# Reshaping a nanobody against a bacterial ACT domain-containing protein

Target sequence: MYYKINRVDYFYTTVKDQPGEAYKLLSALADLGVNLLAFNAIPLGAAGAQMSLFPEDPSLLTSIAKQAGIPLEGPNPALLIQGDDKIGVLAEIHEKLYAADINVYSANCVTTGKGTFGYLVYLRPDEYDKALSALGI

Starting nanobody sequence: EVQLVESGGGLVQPGGSLRLSCTASGMIFNILAMGWYRQAPGNQRELAATILKRGIAMYADSVKGRFTISRDKNTVYLQMNSLKPEDTAVYYCHLMTRDLSGKLLPYWGQGTQVTVSS

Computed backbone of the complex, before any changes:
């Protein structure tokens, strides 16, 4: 297996859908000593933008958010898959999940540009163990 | 010693407005967050609004659109409009900072009563 698979937790919060709001949140989390493995922002129209936060240390994030007054929803499970960026690696991963009848809720993959990749796969909580089995963990 | 002094609470009719203020004084190294929590009788203290160092304001769902938080230096304000009986609570000023060792420390005010009643 040329990739590592880690169980990670993510949390989400909603910010105003205005210029600079994501920057302000990310900068504030950095000021508070929070490091993220990943994040994404999804516009929700009039309801704002949903920020999904994937902390390196989930317990630290939840403690700091509670103390600073940052409303968070979570924890929610996801998979972080990292390894060598070989042709067809994503197709192989999805083939295994498809064969196990697992509905990938959302997924994001990025390359480092140096021959490795990071792949974030969002799952429903009740499909987490099935997904890990399908991937041979 | 860090001190938080709240003001602006009181009795108001439903639909009315109040403006809370809180000034932080003492040796404050770096303000990371200031905000307001509230506690109704029989309930746990819950977030109402916070404003972080970089100026992002965040609100509990129950107050979005009615409350506005702002900060000027060491003073935080909460403008509360369209007040409802369910907003009745003691409102506590909150400050998050770091001590000299870099440890995150919360500070709390003594609370100011807000009562929304006919």
């Amino acid at each position: 297996m040329y990739y590592k698979i880690n169980r990670v937790d993510y949390f989400y919060t909603t910010v105003k859908d205005q210029p600079g709001e994501a920057y302000k949140l990310l900068s504030a989390l950095a000021d508070l000593g929070v490091n993220l493995l990943a994040f994404n922002a999804i516009p929700l129209g009039a309801a704002g933008a949903q920020m999904s936060l994937f902390p390196e240390d989930p317990s630290l994030l939840t403690s700091i958010a509670k103390q600073a007054g940052i409303p968070l929803e979570g924890p929610n499970p996801a998979l972080l898959i990292q390894g060598d960026d070989k042709i067809g690696v994503l197709a192989e991963i999805h083939e295994k999940l498809y064969a196990a009848d697992i509905n990938v809720y959302s997924a994001n993959c990025v390359t480092t540009g140096k021959g490795t990749f990071g792949y974030l796969v969002y799952l429903r909580p009740d499909e987490y163990d099935k997904a890990l089995s399908a991937l041979g963990i | 010693e860090v001190q938080l002094v709240e003001s602006g609470g009181g009795l108001v009719q439903p639909g009315g407005s109040l403006r809370l203020s809180c000034t932080a004084s003492g040796m404050i190294f770096n303000i990371l967050a200031m905000g307001w929590y509230r506690q109704a009788p029989g309930n746990q203290r819950e977030l109402a609004a916070t404003i972080l160092k970089r100026g992002i304001a965040m609100y509990a769902d129950s107050v979005k659109g009615r409350f506005t938080i702002s900060r000027d230096k060491n003073t935080v304000y909460l403008q509360m409009n369209s007040l409802k009986p369910e907003d009745t609570a003691v409102y506590y000023c909150h400050l998050m900072t770091r001590d000299l060792s870099g440890k995150l420390l919360p500070y709390w005010g003594q609370g100011t009563q807000v009562t929304v009643s006919s």

The site on this ACT domain-containing protein includes two helical stretches, one carrying Lys24, Leu25, Ala28, Asp31 and Leu32, the other Gln67 and Ala68, followed by a loop from Gly69 to Pro71. The nanobody meets it with its framework and all three binding loops, CDR1 to CDR3. Numbering is sequential along each chain.

All structures and binding effects here are computed predictions rather than measurements. In each round, a script makes swaps in the template, the best design so far.

## Round 1: Met96Ala, Arg98Leu

What happens when Met96Ala and Arg98Leu shorten two CDR3 side chains?

Result: The modelled interaction gets weaker. In the template, Met96 rests against target Gln67 and Arg98 hydrogen-bonds to the target's Asp31 backbone. Alanine has less reach and leucine's side chain cannot make that bond, which may explain the loss, though the variant's placement is uncertain.

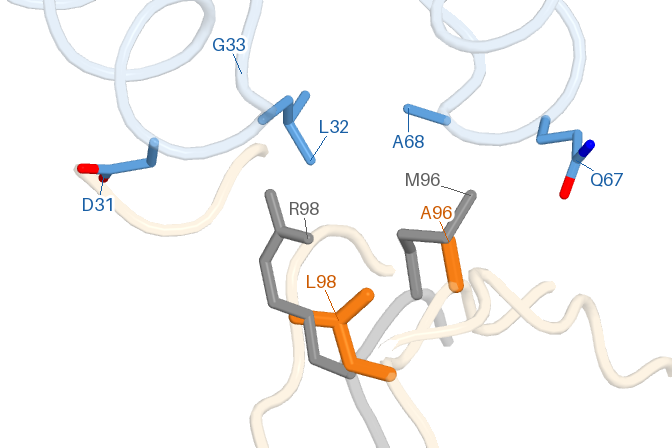
Met96Ala and Arg98Leu near target Asp31 and Gln67, with old side chains gray, new ones orange and target residues blue. These views use one predicted model apiece and draw its polar contacts as dashes; the text counts only contacts that most of the models share.

## Round 2: Leu52Ile, Ile56Ser

How does CDR2 respond to Leu52Ile and Ile56Ser?

Result: The variant greatly underperforms in silico and has no reliable pose. The template's Leu52 contacts target Ala28 and Ile70, while Ile56 covers target Val15, Lys24 and Leu25. Small, polar serine probably covers that largely nonpolar patch poorly, though altered branching at 52 could also matter.

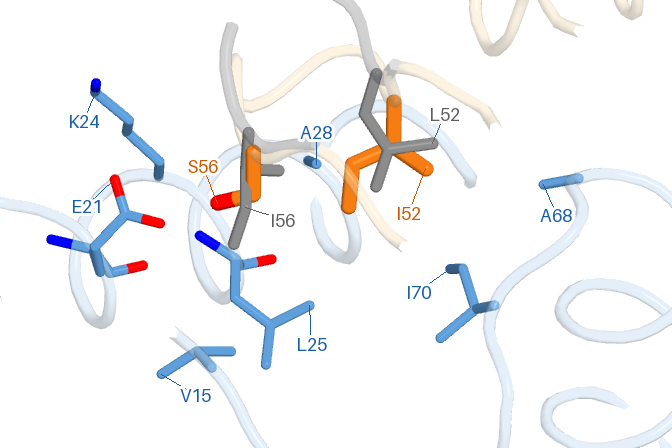
Ile56Ser and Leu52Ile laid onto the template's pose, near target Leu25, Ala28 and Ile70.

## Round 3: Leu32Tyr, Gly55Val, Met96Trp

What does added bulk from Leu32Tyr, Gly55Val and Met96Trp do?

Result: It is predicted to be very harmful. Originally, binder Leu32 in CDR1 touches target Asp31 and Leu32, Gly55 grazes target Lys24, and Met96 meets target Gln67. Crowding is plausible, but no dependable structure confirms it.

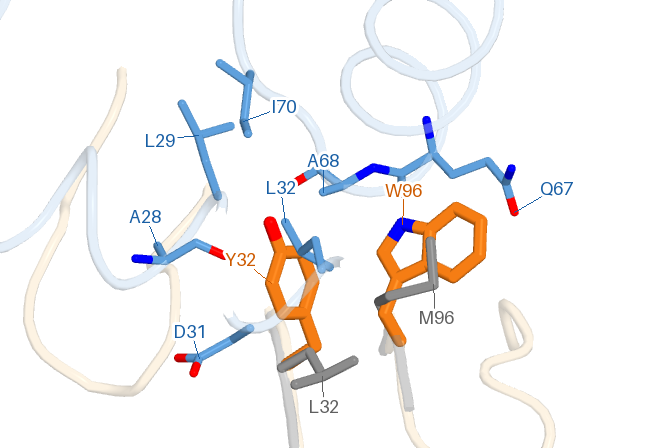
Leu32Tyr and Met96Trp overlaid on the template's pose, beside target Asp31, Leu32 and Gln67.

## Round 4: Ile56Leu, Met96Leu, Pro106Asp

How do Ile56Leu in CDR2 and Met96Leu and Pro106Asp in CDR3 fare?

Result: The modelled interaction gets much stronger, and this becomes the template. Leu56 keeps target Lys24 and Leu25 but leaves Val15. Leu96 reaches target Ala68 as well as Gln67, and Asp106 hydrogen-bonds to Gln67, which proline only brushed. Binder Arg54 also trades some packing for a hydrogen bond to target Tyr23. A closer fit around Gln67 may contribute, but no swap can be credited alone.

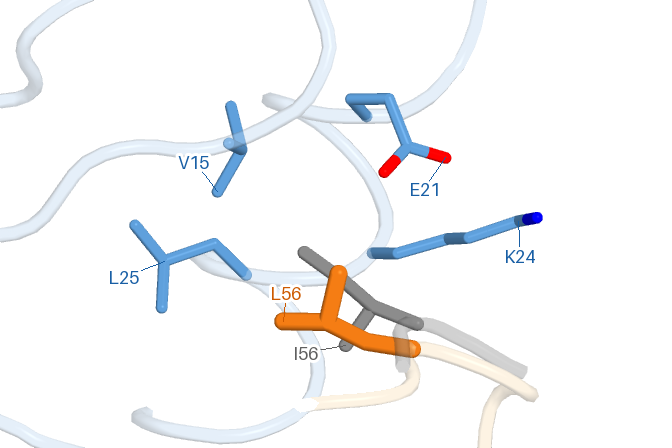
Ile56Leu beside target Val15, Lys24 and Leu25.

## Round 5: Leu56Ser, Arg98Gln, Leu104Lys, Asp106Glu

What follows from the polar set Leu56Ser, Arg98Gln, Leu104Lys and Asp106Glu?

Result: The design is far inferior by the score and cannot be placed with confidence. Serine and lysine replace leucines that cover target Lys24, Leu25 and Ile64, probably sacrificing nonpolar packing. The other swaps may disturb hydrogen bonds to target Asp31, Leu32 and Gln67.

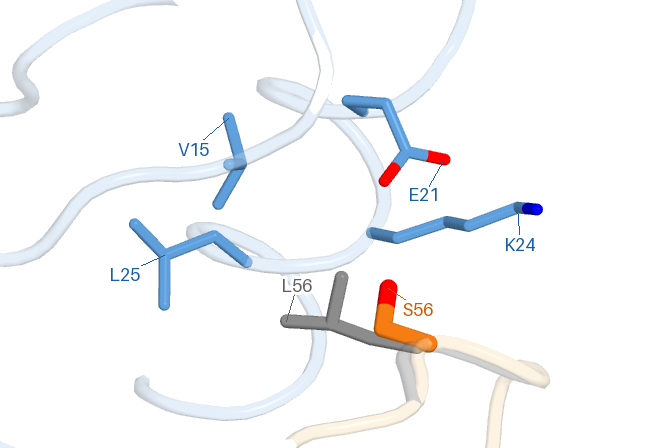
Leu56Ser on the template's pose, near target Lys24 and Leu25.

## Round 6: Thr50His, Leu56Glu, His94Thr

Where do Thr50His, Leu56Glu and His94Thr lead?

Result: To a much weaker modelled interaction, with no settled pose. The template's Thr50, in CDR2, bonds to the target's Ala68 backbone and lies against Gly69, while binder His94 scarcely reaches target Gln67. Histidine may be too large at 50, and glutamate would put a charge against nonpolar target Leu25.

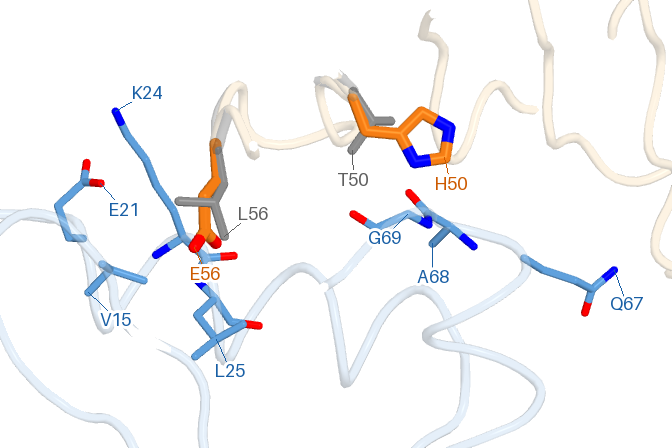
Leu56Glu and Thr50His on the template's pose, with target Leu25, Ala68 and Gly69.

## Round 7: Arg54Leu, Arg98Lys

What if Arg54Leu and Arg98Lys replace two arginines?

Result: The pair is predicted to be harmless, with no clear gain, so the template stays. Leu54 lies against target Tyr23 and Lys24, giving up arginine's hydrogen bond to Tyr23 and salt bridge to Asp31. Binder Lys53 now pairs with Asp31, possibly compensating. Lys98 keeps the backbone bond to target Asp31 but not to Leu32.

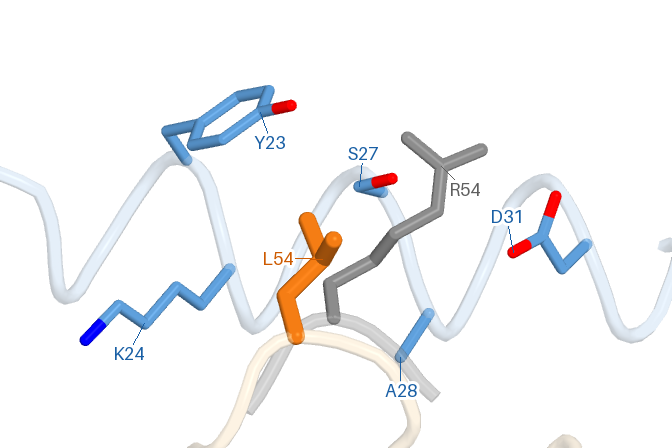
Arg54Leu beside target Tyr23, Lys24 and Asp31.

## Round 8: Leu56Ala, Asp106Asn

How does the design take Leu56Ala with Asp106Asn?

Result: It underperforms heavily in silico, leaving its pose unresolved. Alanine lacks most of the surface that Leu56 presents to target Lys24 and Leu25. Asparagine could still hydrogen-bond to target Gln67, so lost packing seems the likelier cause, although the missing charge may count too.

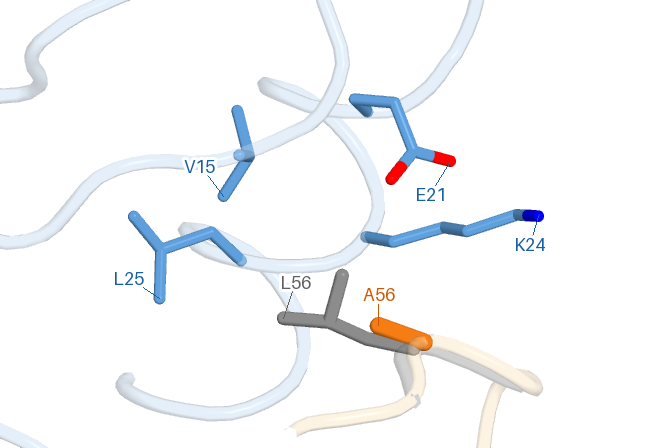
Leu56Ala overlaid on the template's pose, by target Lys24 and Leu25.

## Round 9: Phe29Tyr, Leu52Phe

What comes of Phe29Tyr in CDR1 and Leu52Phe in CDR2?

Result: The variant outperforms the template in silico and replaces it. Position 29 makes no lasting target contact before or after. Phe52 meets the same target residues as leucine, Ala28, Ala68 and Ile70, and its ring may fill this nonpolar space more fully. Elsewhere, binder Leu47 and Leu104 gain packing on target Pro71 and Leu32 respectively, while binder Thr50 and Arg54 lose hydrogen bonds.

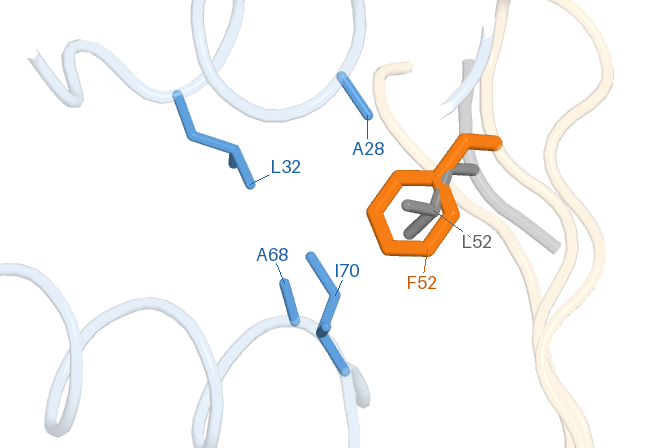
Leu52Phe among target Ala28, Leu32, Ala68 and Ile70.

## Round 10: Leu56Met, Asp106Pro

What is the effect of Leu56Met with the reversion Asp106Pro?

Result: The modelled interaction gets far weaker. Methionine still touches target Lys24 and Leu25, and proline, like aspartate in this template, only skims target Gln67. The contacts do not explain the drop.

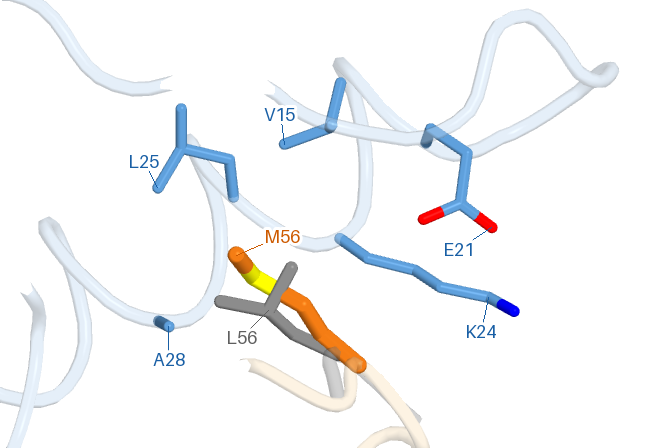
Leu56Met near target Lys24, Leu25 and Ala28.

## Round 11: Leu32Gly, Phe52Tyr, Gly55Tyr, Asp106Glu

How do Leu32Gly, Phe52Tyr, Gly55Tyr and Asp106Glu work together?

Result: They are predicted to be severely harmful, and no trustworthy pose emerges. Binder positions 32, 55 and 106 touch the target only lightly in the template. Tyrosine at 52 would bring a hydroxyl into nonpolar surroundings, while replacing Gly55 might strain CDR2.

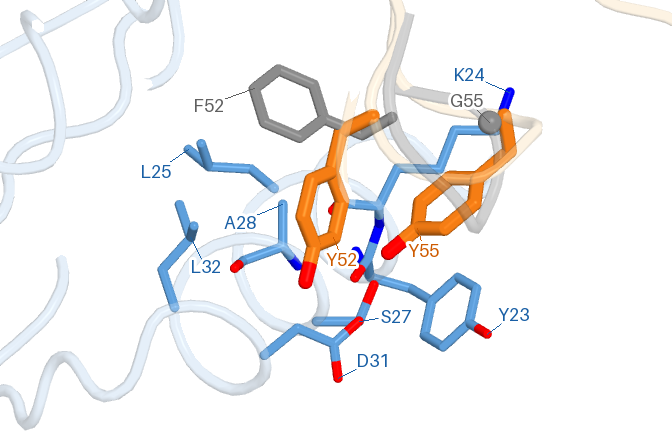
Phe52Tyr and Gly55Tyr on the template's pose, near target Lys24, Ala28 and Leu32.

## Round 12: Leu32Lys, Thr50Val, Asp106Thr

What changes with Leu32Lys, Thr50Val and Asp106Thr?

Result: The variant is inferior by the score. Lys32 adds a hydrogen bond to the target's Asp31 backbone and Thr106 bonds to target Gln67, where their predecessors make only glancing contact. Val50 loosens threonine's packing on target Gly69. That may cost something, but the contacts give no clear explanation.

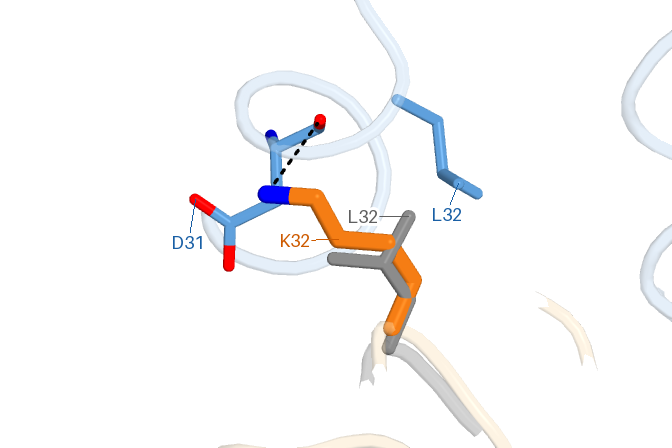
Binder Leu32Lys beside target Asp31 and Leu32.

## Round 13: Phe52Tyr, Leu96Gly

What do Phe52Tyr and Leu96Gly produce?

Result: A far weaker modelled interaction, with uncertain placement. Glycine removes the side chain lying on target Gln67 and Ala68. Tyrosine may bury an unpartnered hydroxyl near target Ala28 and Ile70. Either could be responsible.

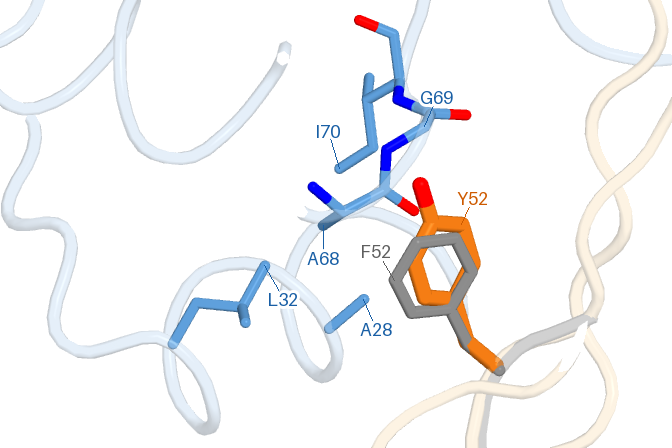
Phe52Tyr laid onto the template's pose, among target Ala28, Ala68 and Ile70.

## Round 14: Leu32Phe, Phe52Tyr, Leu96Tyr

How does the aromatic trio Leu32Phe, Phe52Tyr and Leu96Tyr compare?

Result: It underperforms by a wide margin in silico and yields no credible pose. Besides the hydroxyl at 52, rings replace one leucine grazing target Asp31 and Leu32 and another seated on target Gln67 and Ala68. As in round 3, bulk may be the obstacle.

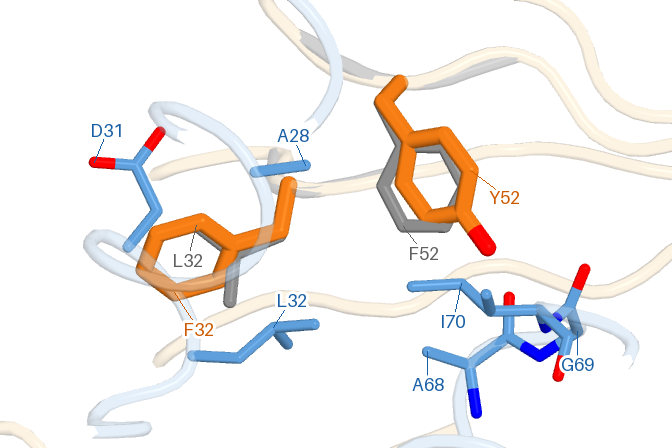
Phe52Tyr and Leu32Phe on the template's pose, with target Ala28, Asp31 and Ile70.

## Round 15: Leu56Tyr, Asp106Glu

What happens when Leu56Tyr and Asp106Glu enlarge both side chains?

Result: By the score, the design is far inferior. Tyr56 retains target Lys24 and Leu25, and Glu106 packs more closely against target Gln67. However, binder Tyr37, Leu47 and Thr50 lose contacts with the target's Gly69 to Pro71 loop, suggesting that the nanobody sits less well.

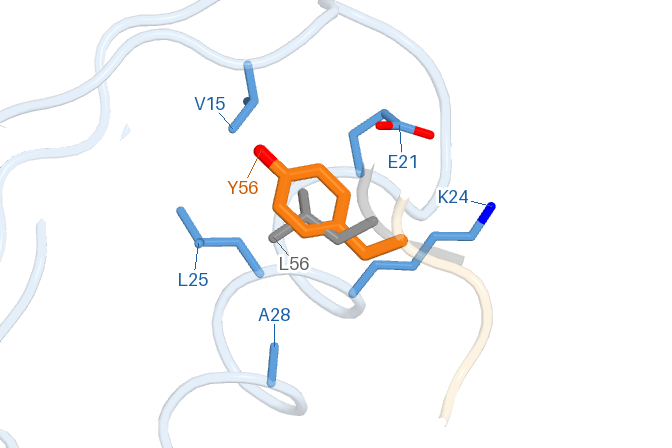
Leu56Tyr beside target Val15, Lys24 and Leu25.

## Round 16: Asn30Glu, Arg54Leu, Ala57Glu, Arg98Lys

What do Asn30Glu, Arg54Leu, Ala57Glu and Arg98Lys do together?

Result: They are predicted to be helpful and are all kept. Glu57 forms a salt bridge with target Lys16, where alanine had no steady contact. Leu54 exchanges arginine's bridge to target Asp31 for packing on Tyr23, and Lys98 retains the Asp31 backbone bond. Position 30, previously out of contact, now places a like charge near Asp31. Since the swaps at 54 and 98 are neutral in round 7, Glu57 is a plausible source of the gain, though that round uses an earlier template.

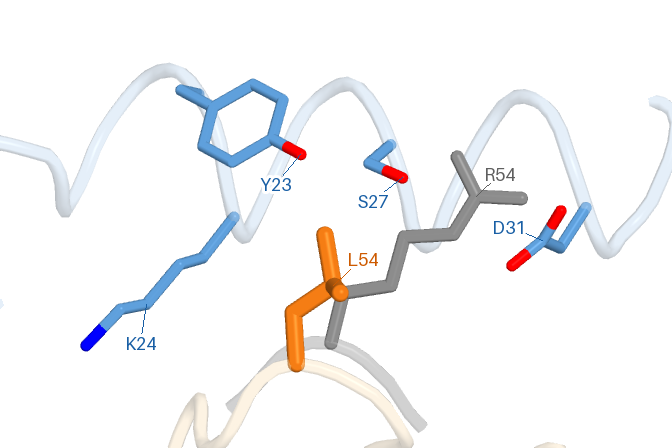
Arg54Leu near target Tyr23, Ser27 and Asp31.

## What does this target want from a binder?

The round 16 design is the best overall and far outperforms the start in silico. It carries the swaps from rounds 4, 9 and 16.

Final sequence: EVQLVESGGGLVQPGGSLRLSCTASGMIYEILAMGWYRQAPGNQRELAATIFKLGLEMYADSVKGRFTISRDKNTVYLQMNSLKPEDTAVYYCHLLTKDLSGKLLDYWGQGTQVTVSS

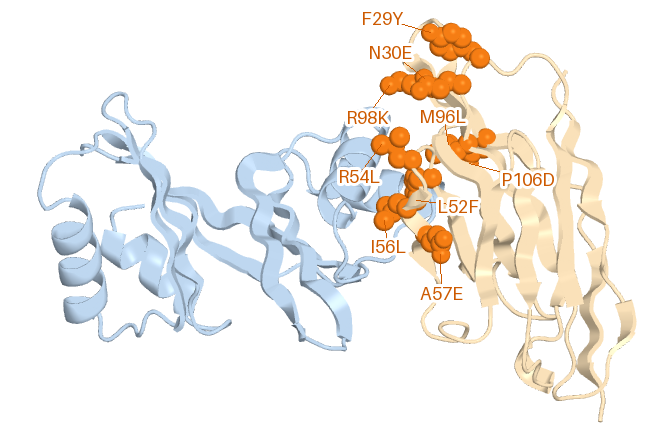
The final complex, with the target pale blue, the binder pale orange and side chains that differ from the start as orange spheres.

The predictions favor a closely fitted nonpolar core: Phe52 against target Ala28, Ala68 and Ile70, Leu56 against target Lys24 and Leu25, and Leu96 against target Gln67 and Ala68. Binder Tyr37 bonds to the target backbone, while Leu47, Thr50 and Met58 cover the adjoining target loop.

Around this core, they favor polar partners: Asp106 for target Gln67, Glu57 for target Lys16, and Lys53 and Lys98 for the side chain and backbone of target Asp31. Position 54 accommodates arginine or leucine.

They disfavor designs with small, polar, methionine or tyrosine side chains at 56, tyrosine at 52, and tiny or aromatic residues at 96. Every variant that gives up Asp106 also falls behind. Because swaps always come in groups, each of these preferences remains an inference.